Researcher: The target is a TfoX/Sxy family protein from Bacteroidota, possibly a single domain of it: MAYDELLADRLRDALNTRKTEYREMKMMGGLCFMVDDKMCIGIVKESLMARIDPEEEDDLLSKEGSKPMDFTGRPMKGYLFIESEGVDMDEDLDFWVEKCLDFNPKAKSSKKK

The starting binder is a nanobody: EVQLVESGGGLVQPGGSLRLSCAASGFTFSDYAMYWVRQAPGKGLEWVATIFQNGNNIYYVDSVKGRFTISRDNAKKSLYLQMNSLRAEDTAVYYCARAKEEGFGFLDIEEAIDYRGQGTLVTVSS

Where do they meet?

Modeller: On a methionine-rich set of target strands and loops. The binder's CDR3 lays F104, F106 and L107 around target M27 and makes backbone hydrogen bonds to target K26 and M28. Binder Y35, W47, T50 and Y59 surround that M28, while CDR2 meets the target loop carrying F71 and T72. Numbering runs sequentially along each chain, without an antibody scheme. All structures and binding changes here are computed predictions, not laboratory measurements.

Researcher: Is editing the binder with G105→P and L107→Y neutral for binding?

Modeller: No, it's predicted to be highly beneficial, and this mutant becomes the current lead. Both CDR3 positions keep their backbone hydrogen bonds. P105 adds packing against target M27, M28 and F71, while Y107 still covers target K26, M27 and M28 but leaves M1. In CDR2, Q53 gains a hydrogen bond to target T72 as N57 loses one to the target's F71 backbone. Proline may both stiffen the loop and supply nonpolar surface, though the two edits share the credit.

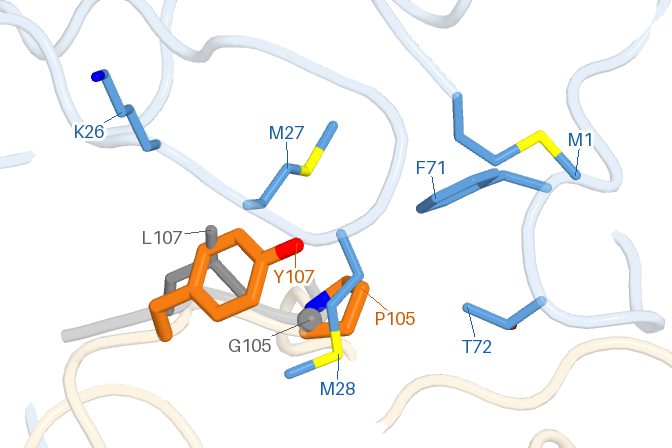
G105→P and L107→Y near target K26, M27, M28 and F71, with old side chains gray, new ones orange and target residues blue. Here and below, any dashes link polar atoms that lie close in one sampled model; a bond that most other predictions lack is treated as absent in the text.

Researcher: Tighter or looser binding after Q53→E and K100→P?

Modeller: Much looser, by prediction. In the current lead, Q53 hydrogen-bonds to target T72, and K100 in CDR3 only grazes target S110 and K111. The mutant has no reliable placement, so its contacts are unknown. A charge beside T72 or a kink in CDR3 could be responsible.

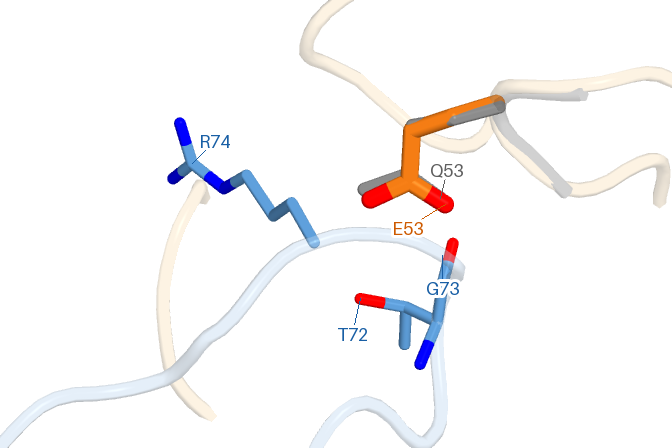
Q53→E overlaid on the lead's pose, beside target T72, G73 and R74.

Researcher: What is the expected effect of Q53→E with Y107→L?

Modeller: It's expected to diminish binding sharply. This alters the partner of target T72 and removes the aromatic ring lying over target K26, M27 and M28. No dependable complex emerges. Glutamate is a recurring suspect, but it isn't isolated.

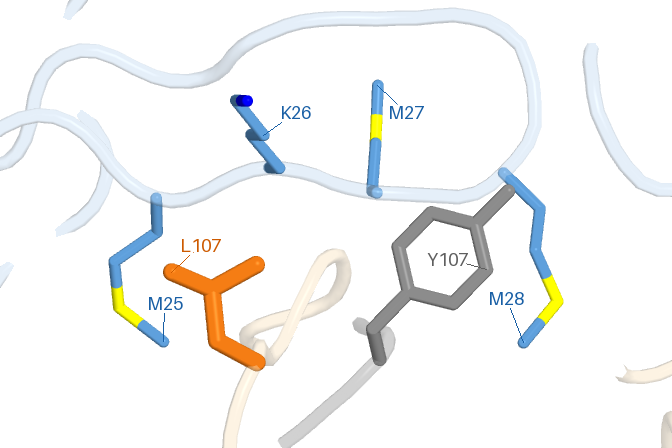
Y107→L overlaid on the lead's pose, beside target M25 through M28.

Researcher: Are F52→Y and E101→S neutral together?

Modeller: No, they're predicted to be very detrimental. F52 in CDR2 rests against target F71 and T72, whereas E101 in CDR3 has no consistent partner. An added hydroxyl might be hard to accommodate against that loop, but the mutant's position is too uncertain to tell.

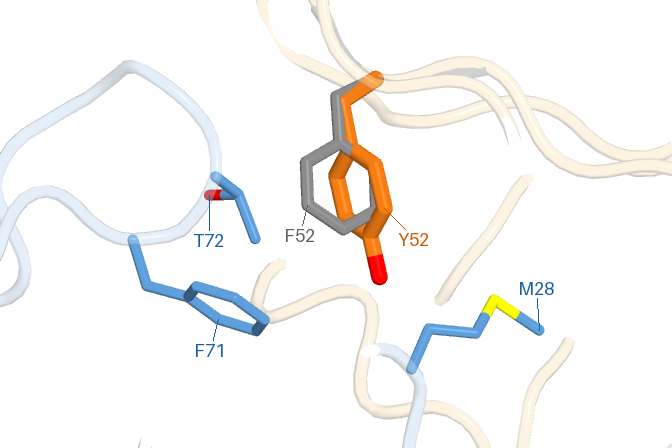
F52→Y overlaid on the lead's pose, near target M28, F71 and T72.

Researcher: Tighter or looser after F52→Y, Q53→W and F104→G?

Modeller: Far looser in the model, with no settled arrangement. Binder F104 normally sits among target M27, M39, M49, M69, M76 and Y79. Glycine would presumably leave that hydrophobic pocket empty, while the two CDR2 edits add bulk beside target T72.

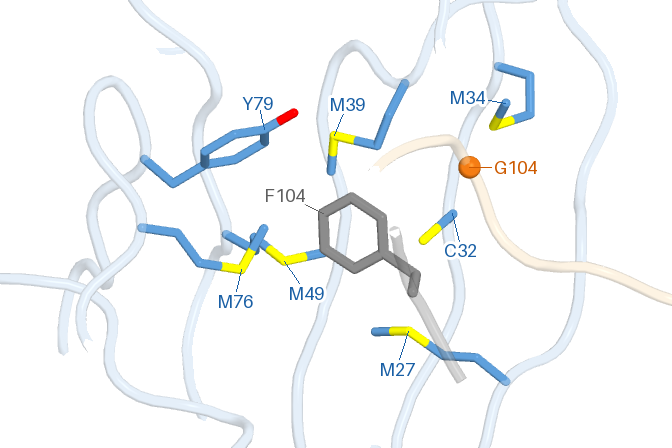
F104→G overlaid on the lead's pose, among target M27, M39, M49, M76 and Y79.

Researcher: What should I expect from T50→I and G103→N?

Modeller: Binding is expected to diminish. T50 in CDR2 sits against target M28, but isoleucine only skims it, despite being more hydrophobic. In CDR3, G103 brushes target M76, whereas N103 leans on target T72. Binder Q53 loses its hydrogen bond. Binder N57 regains its own, and E102 picks up a salt bridge to target R51 and contact with S110, but these apparently don't compensate.

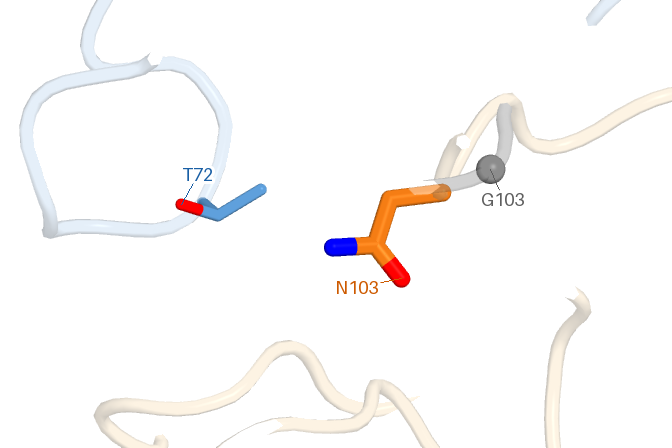
G103→N beside target T72.

Researcher: Is the combination of D31→E, Y107→L and E111→D neutral?

Modeller: No, it's computed to be detrimental, and the binder shifts. D31 in CDR1 forms a salt bridge with target R74, which E31 hardly reaches. Position 107 trades its backbone bond and packing around target K26 for contact with S110. Position 111 in CDR3 leaves target M25 and just grazes target K111. CDR2 also rearranges, with F52 losing target F71. Both acidic edits preserve charge, so side-chain length may matter.

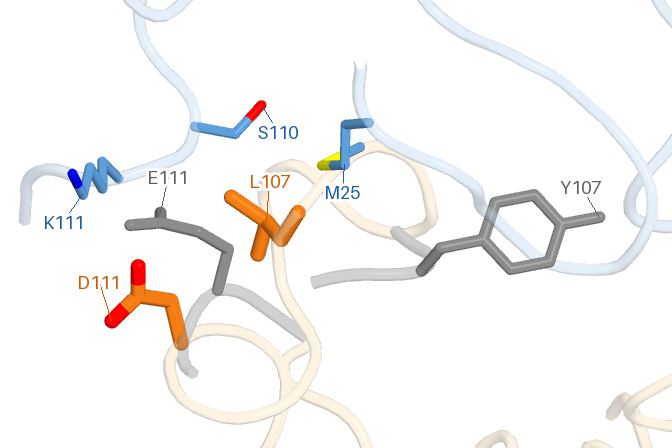
Y107→L and E111→D near target M25, S110 and K111, with the old binder overlaid on the new pose.

Researcher: Tighter or looser with D31→G, P105→L and Y107→M?

Modeller: Much looser is the prediction. The edits remove the acid paired with target R74, the proline against target M27, M28 and F71, and the tyrosine over target K26. Flexible hydrophobic chains may substitute poorly for rings, though there is no trustworthy geometry to confirm it.

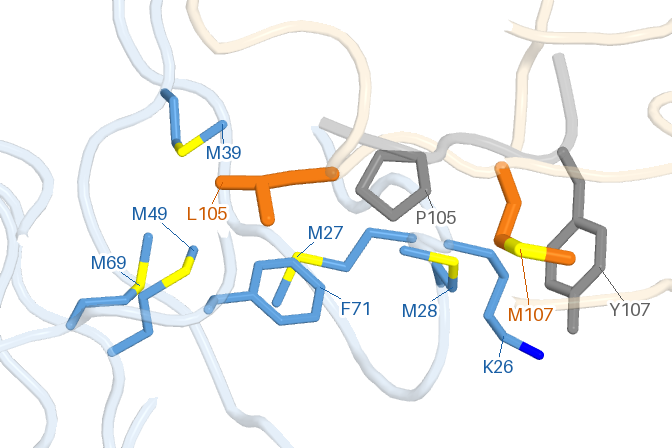
P105→L and Y107→M with target K26, M27, M28 and F71.

Researcher: What is the expected effect of Q53→P and D108→N?

Modeller: They're expected to diminish binding greatly. P53 has no lasting contact to replace glutamine's bond to target T72. The binder shifts, and its D31 loses the salt bridge to target R74. Position 108 in CDR3 only brushes target M25 either way, so proline distorting CDR2 seems the likelier cause.

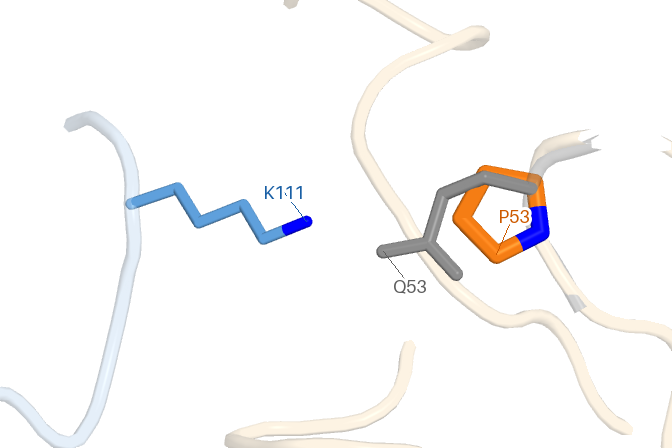
Q53→P with target K111, the old binder overlaid on the new pose.

Researcher: Are F52→E, Y59→L and Y115→R neutral for binding?

Modeller: No, they're modelled as strongly detrimental, and the mutant can't be placed reliably. CDR2 loses two rings, F52 against target F71 and T72, and Y59 against target M28. Y115 in CDR3 has no stable contact to lose. Putting a charge beside the target's phenylalanine is plausibly costly.

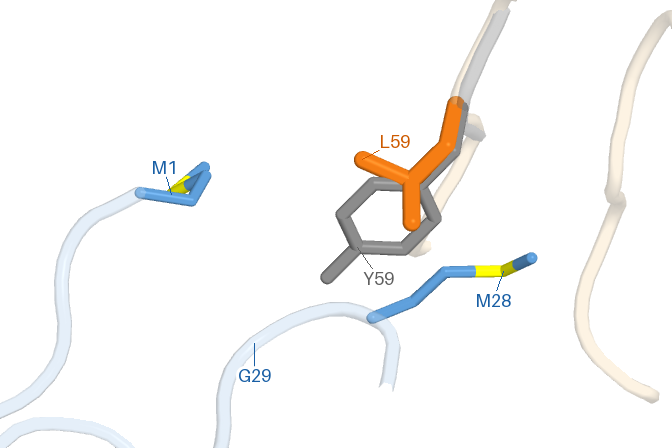
Y59→L overlaid on the lead's pose, near target M1, M28 and G29.

Researcher: Tighter or looser after D31→Y and F106→Y?

Modeller: Tighter, as predicted by the model, so both join P105 and Y107 in the current lead. Y31 replaces the salt bridge to target R74 with packing, which suits arginine's flat end. Y106 keeps phenylalanine's contacts with target M25, M27 and C32 and also reaches M34. Binder Q53 loses its hydrogen bond, so the added packing may outweigh two polar interactions.

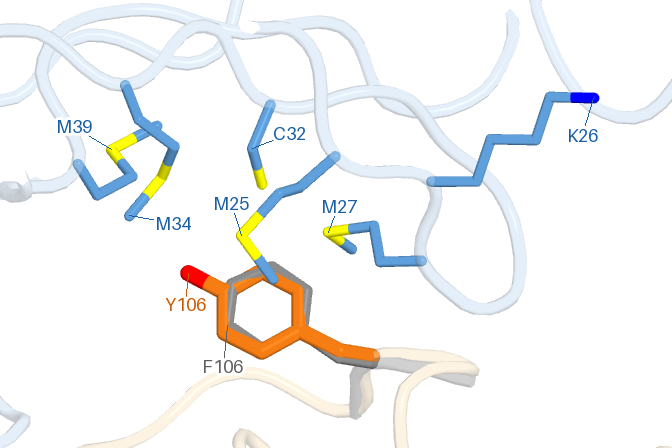
F106→Y among target M25, M27, C32 and M34.

Researcher: What should Y31→D, F104→L and P105→G do to binding?

Modeller: They're expected to diminish it severely, leaving no convincing complex. The binder gives up its ring against target R74, shrinks its side chain in the methionine pocket, and loses proline's packing on target M27, M28 and F71. A floppier CDR3 could contribute, but the three effects can't be separated.

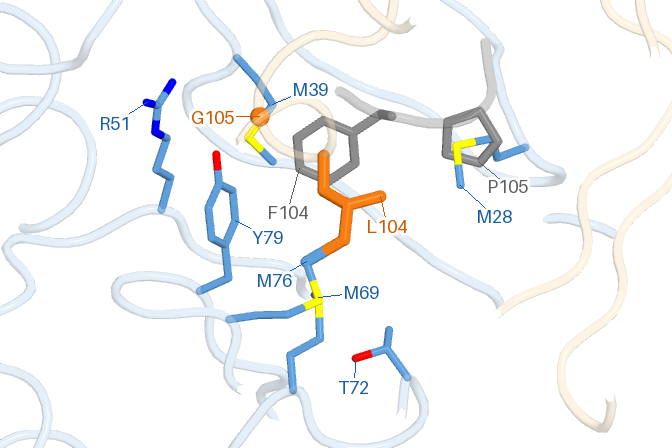
F104→L and P105→G with target M28, M39, M69, M76 and Y79.

Researcher: Is Q53→E with E111→D a neutral change?

Modeller: No, it's predicted to be very detrimental. In the current lead, Q53 touches target T72, while binder E111 lies against target M25 and forms a salt bridge with target K111. Aspartate may be too short for both jobs, and glutamate at 53 is again suspect. The new contacts are unresolved.

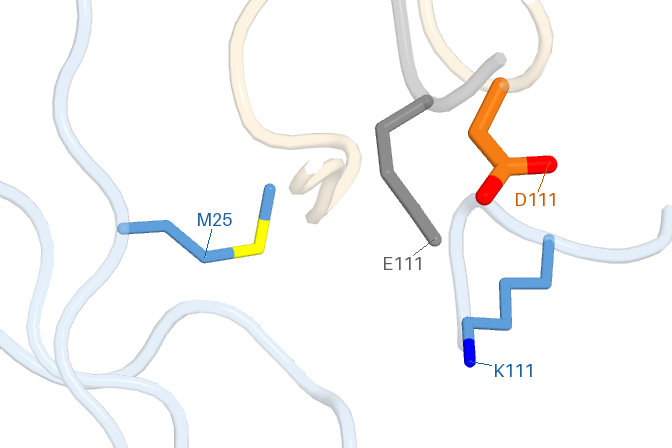
E111→D overlaid on the lead's pose, near target M25 and K111.

Researcher: Tighter or looser after Q53→L, E102→K and F104→L?

Modeller: Tighter in the prediction, and all three enter the current lead. L53 extends its contact from target T72 to G73 and R74. Position 102 in CDR3 stays marginal, grazing target M76 instead of K113. L104 retains target M27, M39, M49 and M76 but loses M69 and Y79, while binder P105 gains target T72. Broader packing along that loop may explain the improvement. Leucine is evidently acceptable at 104 here, though not necessarily helpful itself.

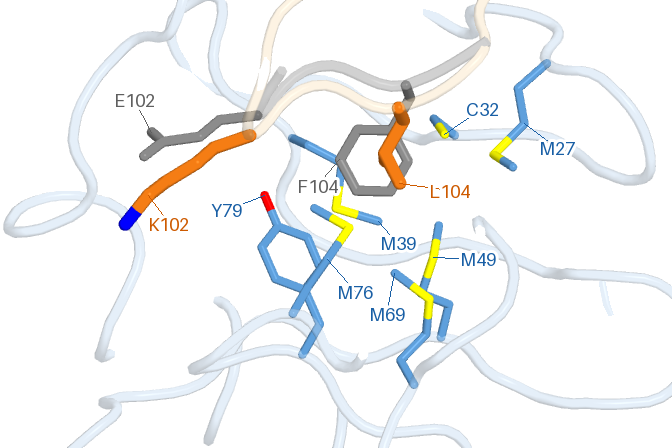
F104→L and E102→K with target M27, M39, M49, M69, M76 and Y79.

Researcher: What is the expected effect of Y35→F and K102→G?

Modeller: Binding is expected to fall steeply. Y35 in CDR1 helps enclose target M28, and K102 scarcely meets target M76. Those contacts don't explain so large a loss, and the mutant's placement is uncertain. The missing hydroxyl or the flexible glycine might disturb the binder's own shape.

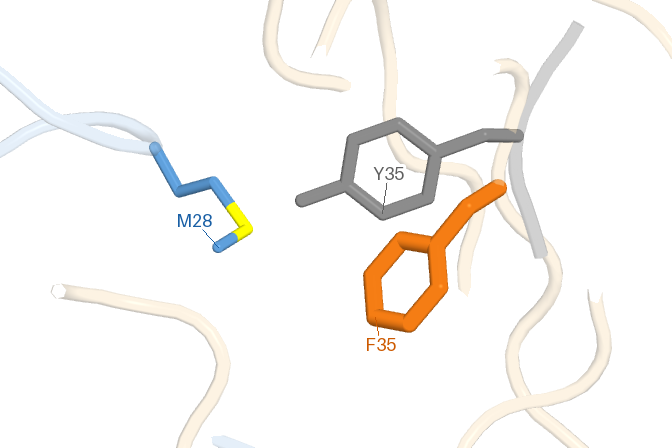
Y35→F beside target M28.

Researcher: Are Y31→D, F52→Y and Y106→F neutral together?

Modeller: No, they're computed to be highly detrimental, even though D31 restores the salt bridge to target R74. F52 touches target M28, F71 and T72 in the current lead, but Y52 keeps only F71. F106 exchanges target M34 for M27. Binder L53 also loses target G73 and R74, and L104 loses target M76, suggesting that packing suffers across the site.

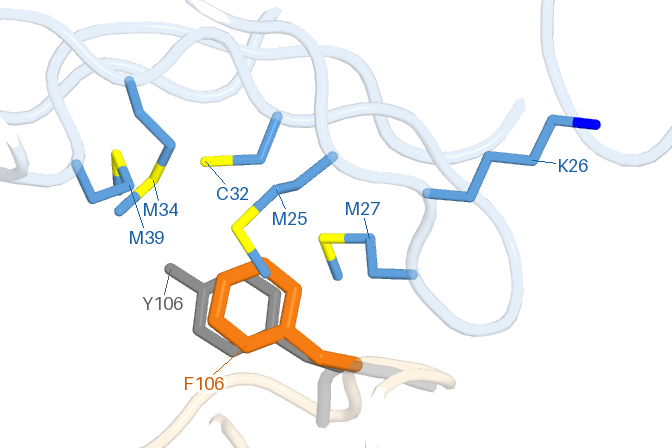
Y106→F among target M25, M27, C32 and M34.

Researcher: Which design is best overall?

Modeller: The one carrying D31→Y, Q53→L, E102→K, F104→L, G105→P, F106→Y and L107→Y. Its predicted binding is far better than the starting design's, with moderate confidence in the interface.

Its sequence is: EVQLVESGGGLVQPGGSLRLSCAASGFTFSYYAMYWVRQAPGKGLEWVATIFLNGNNIYYVDSVKGRFTISRDNAKKSLYLQMNSLRAEDTAVYYCARAKEKGLPYYDIEEAIDYRGQGTLVTVSS

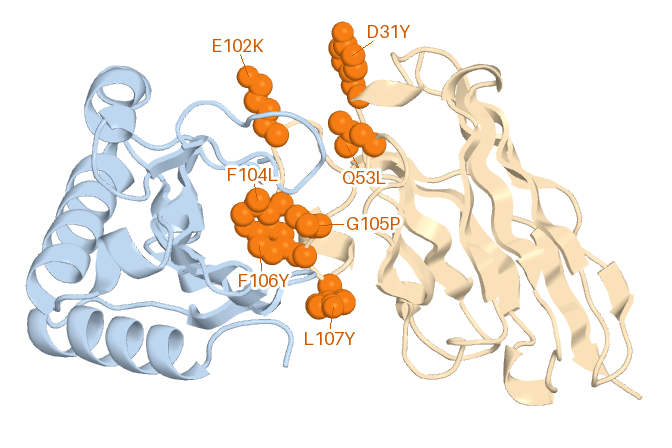
The whole final complex, with the target pale blue, the binder pale orange and side chains that differ from the start as orange spheres.

Researcher: What does this target want from a binder?

Modeller: The predictions favor close hydrophobic and aromatic packing over its methionines. In CDR3, that means leucine or phenylalanine at 104 for the pocket, proline at 105, and tyrosines at 106 and 107, keeping the backbone bonds to target M28 and K26. Glutamate at binder 111 reaches both target M25 and K111. Binder Y35, W47, T50 and Y59 enclose target M28, while binder F52, L53 and Y31 cover the target loop from F71 to R74.

The predictions disfavor mutants with glutamate or proline at binder 53, tyrosine or glutamate at 52, glycine at 104 or aspartate at 111, and those that give up P105 or Y107. Even conservative edits such as Y35→F deserve caution. Because every mutant combines edits, these preferences are inferences from combinations.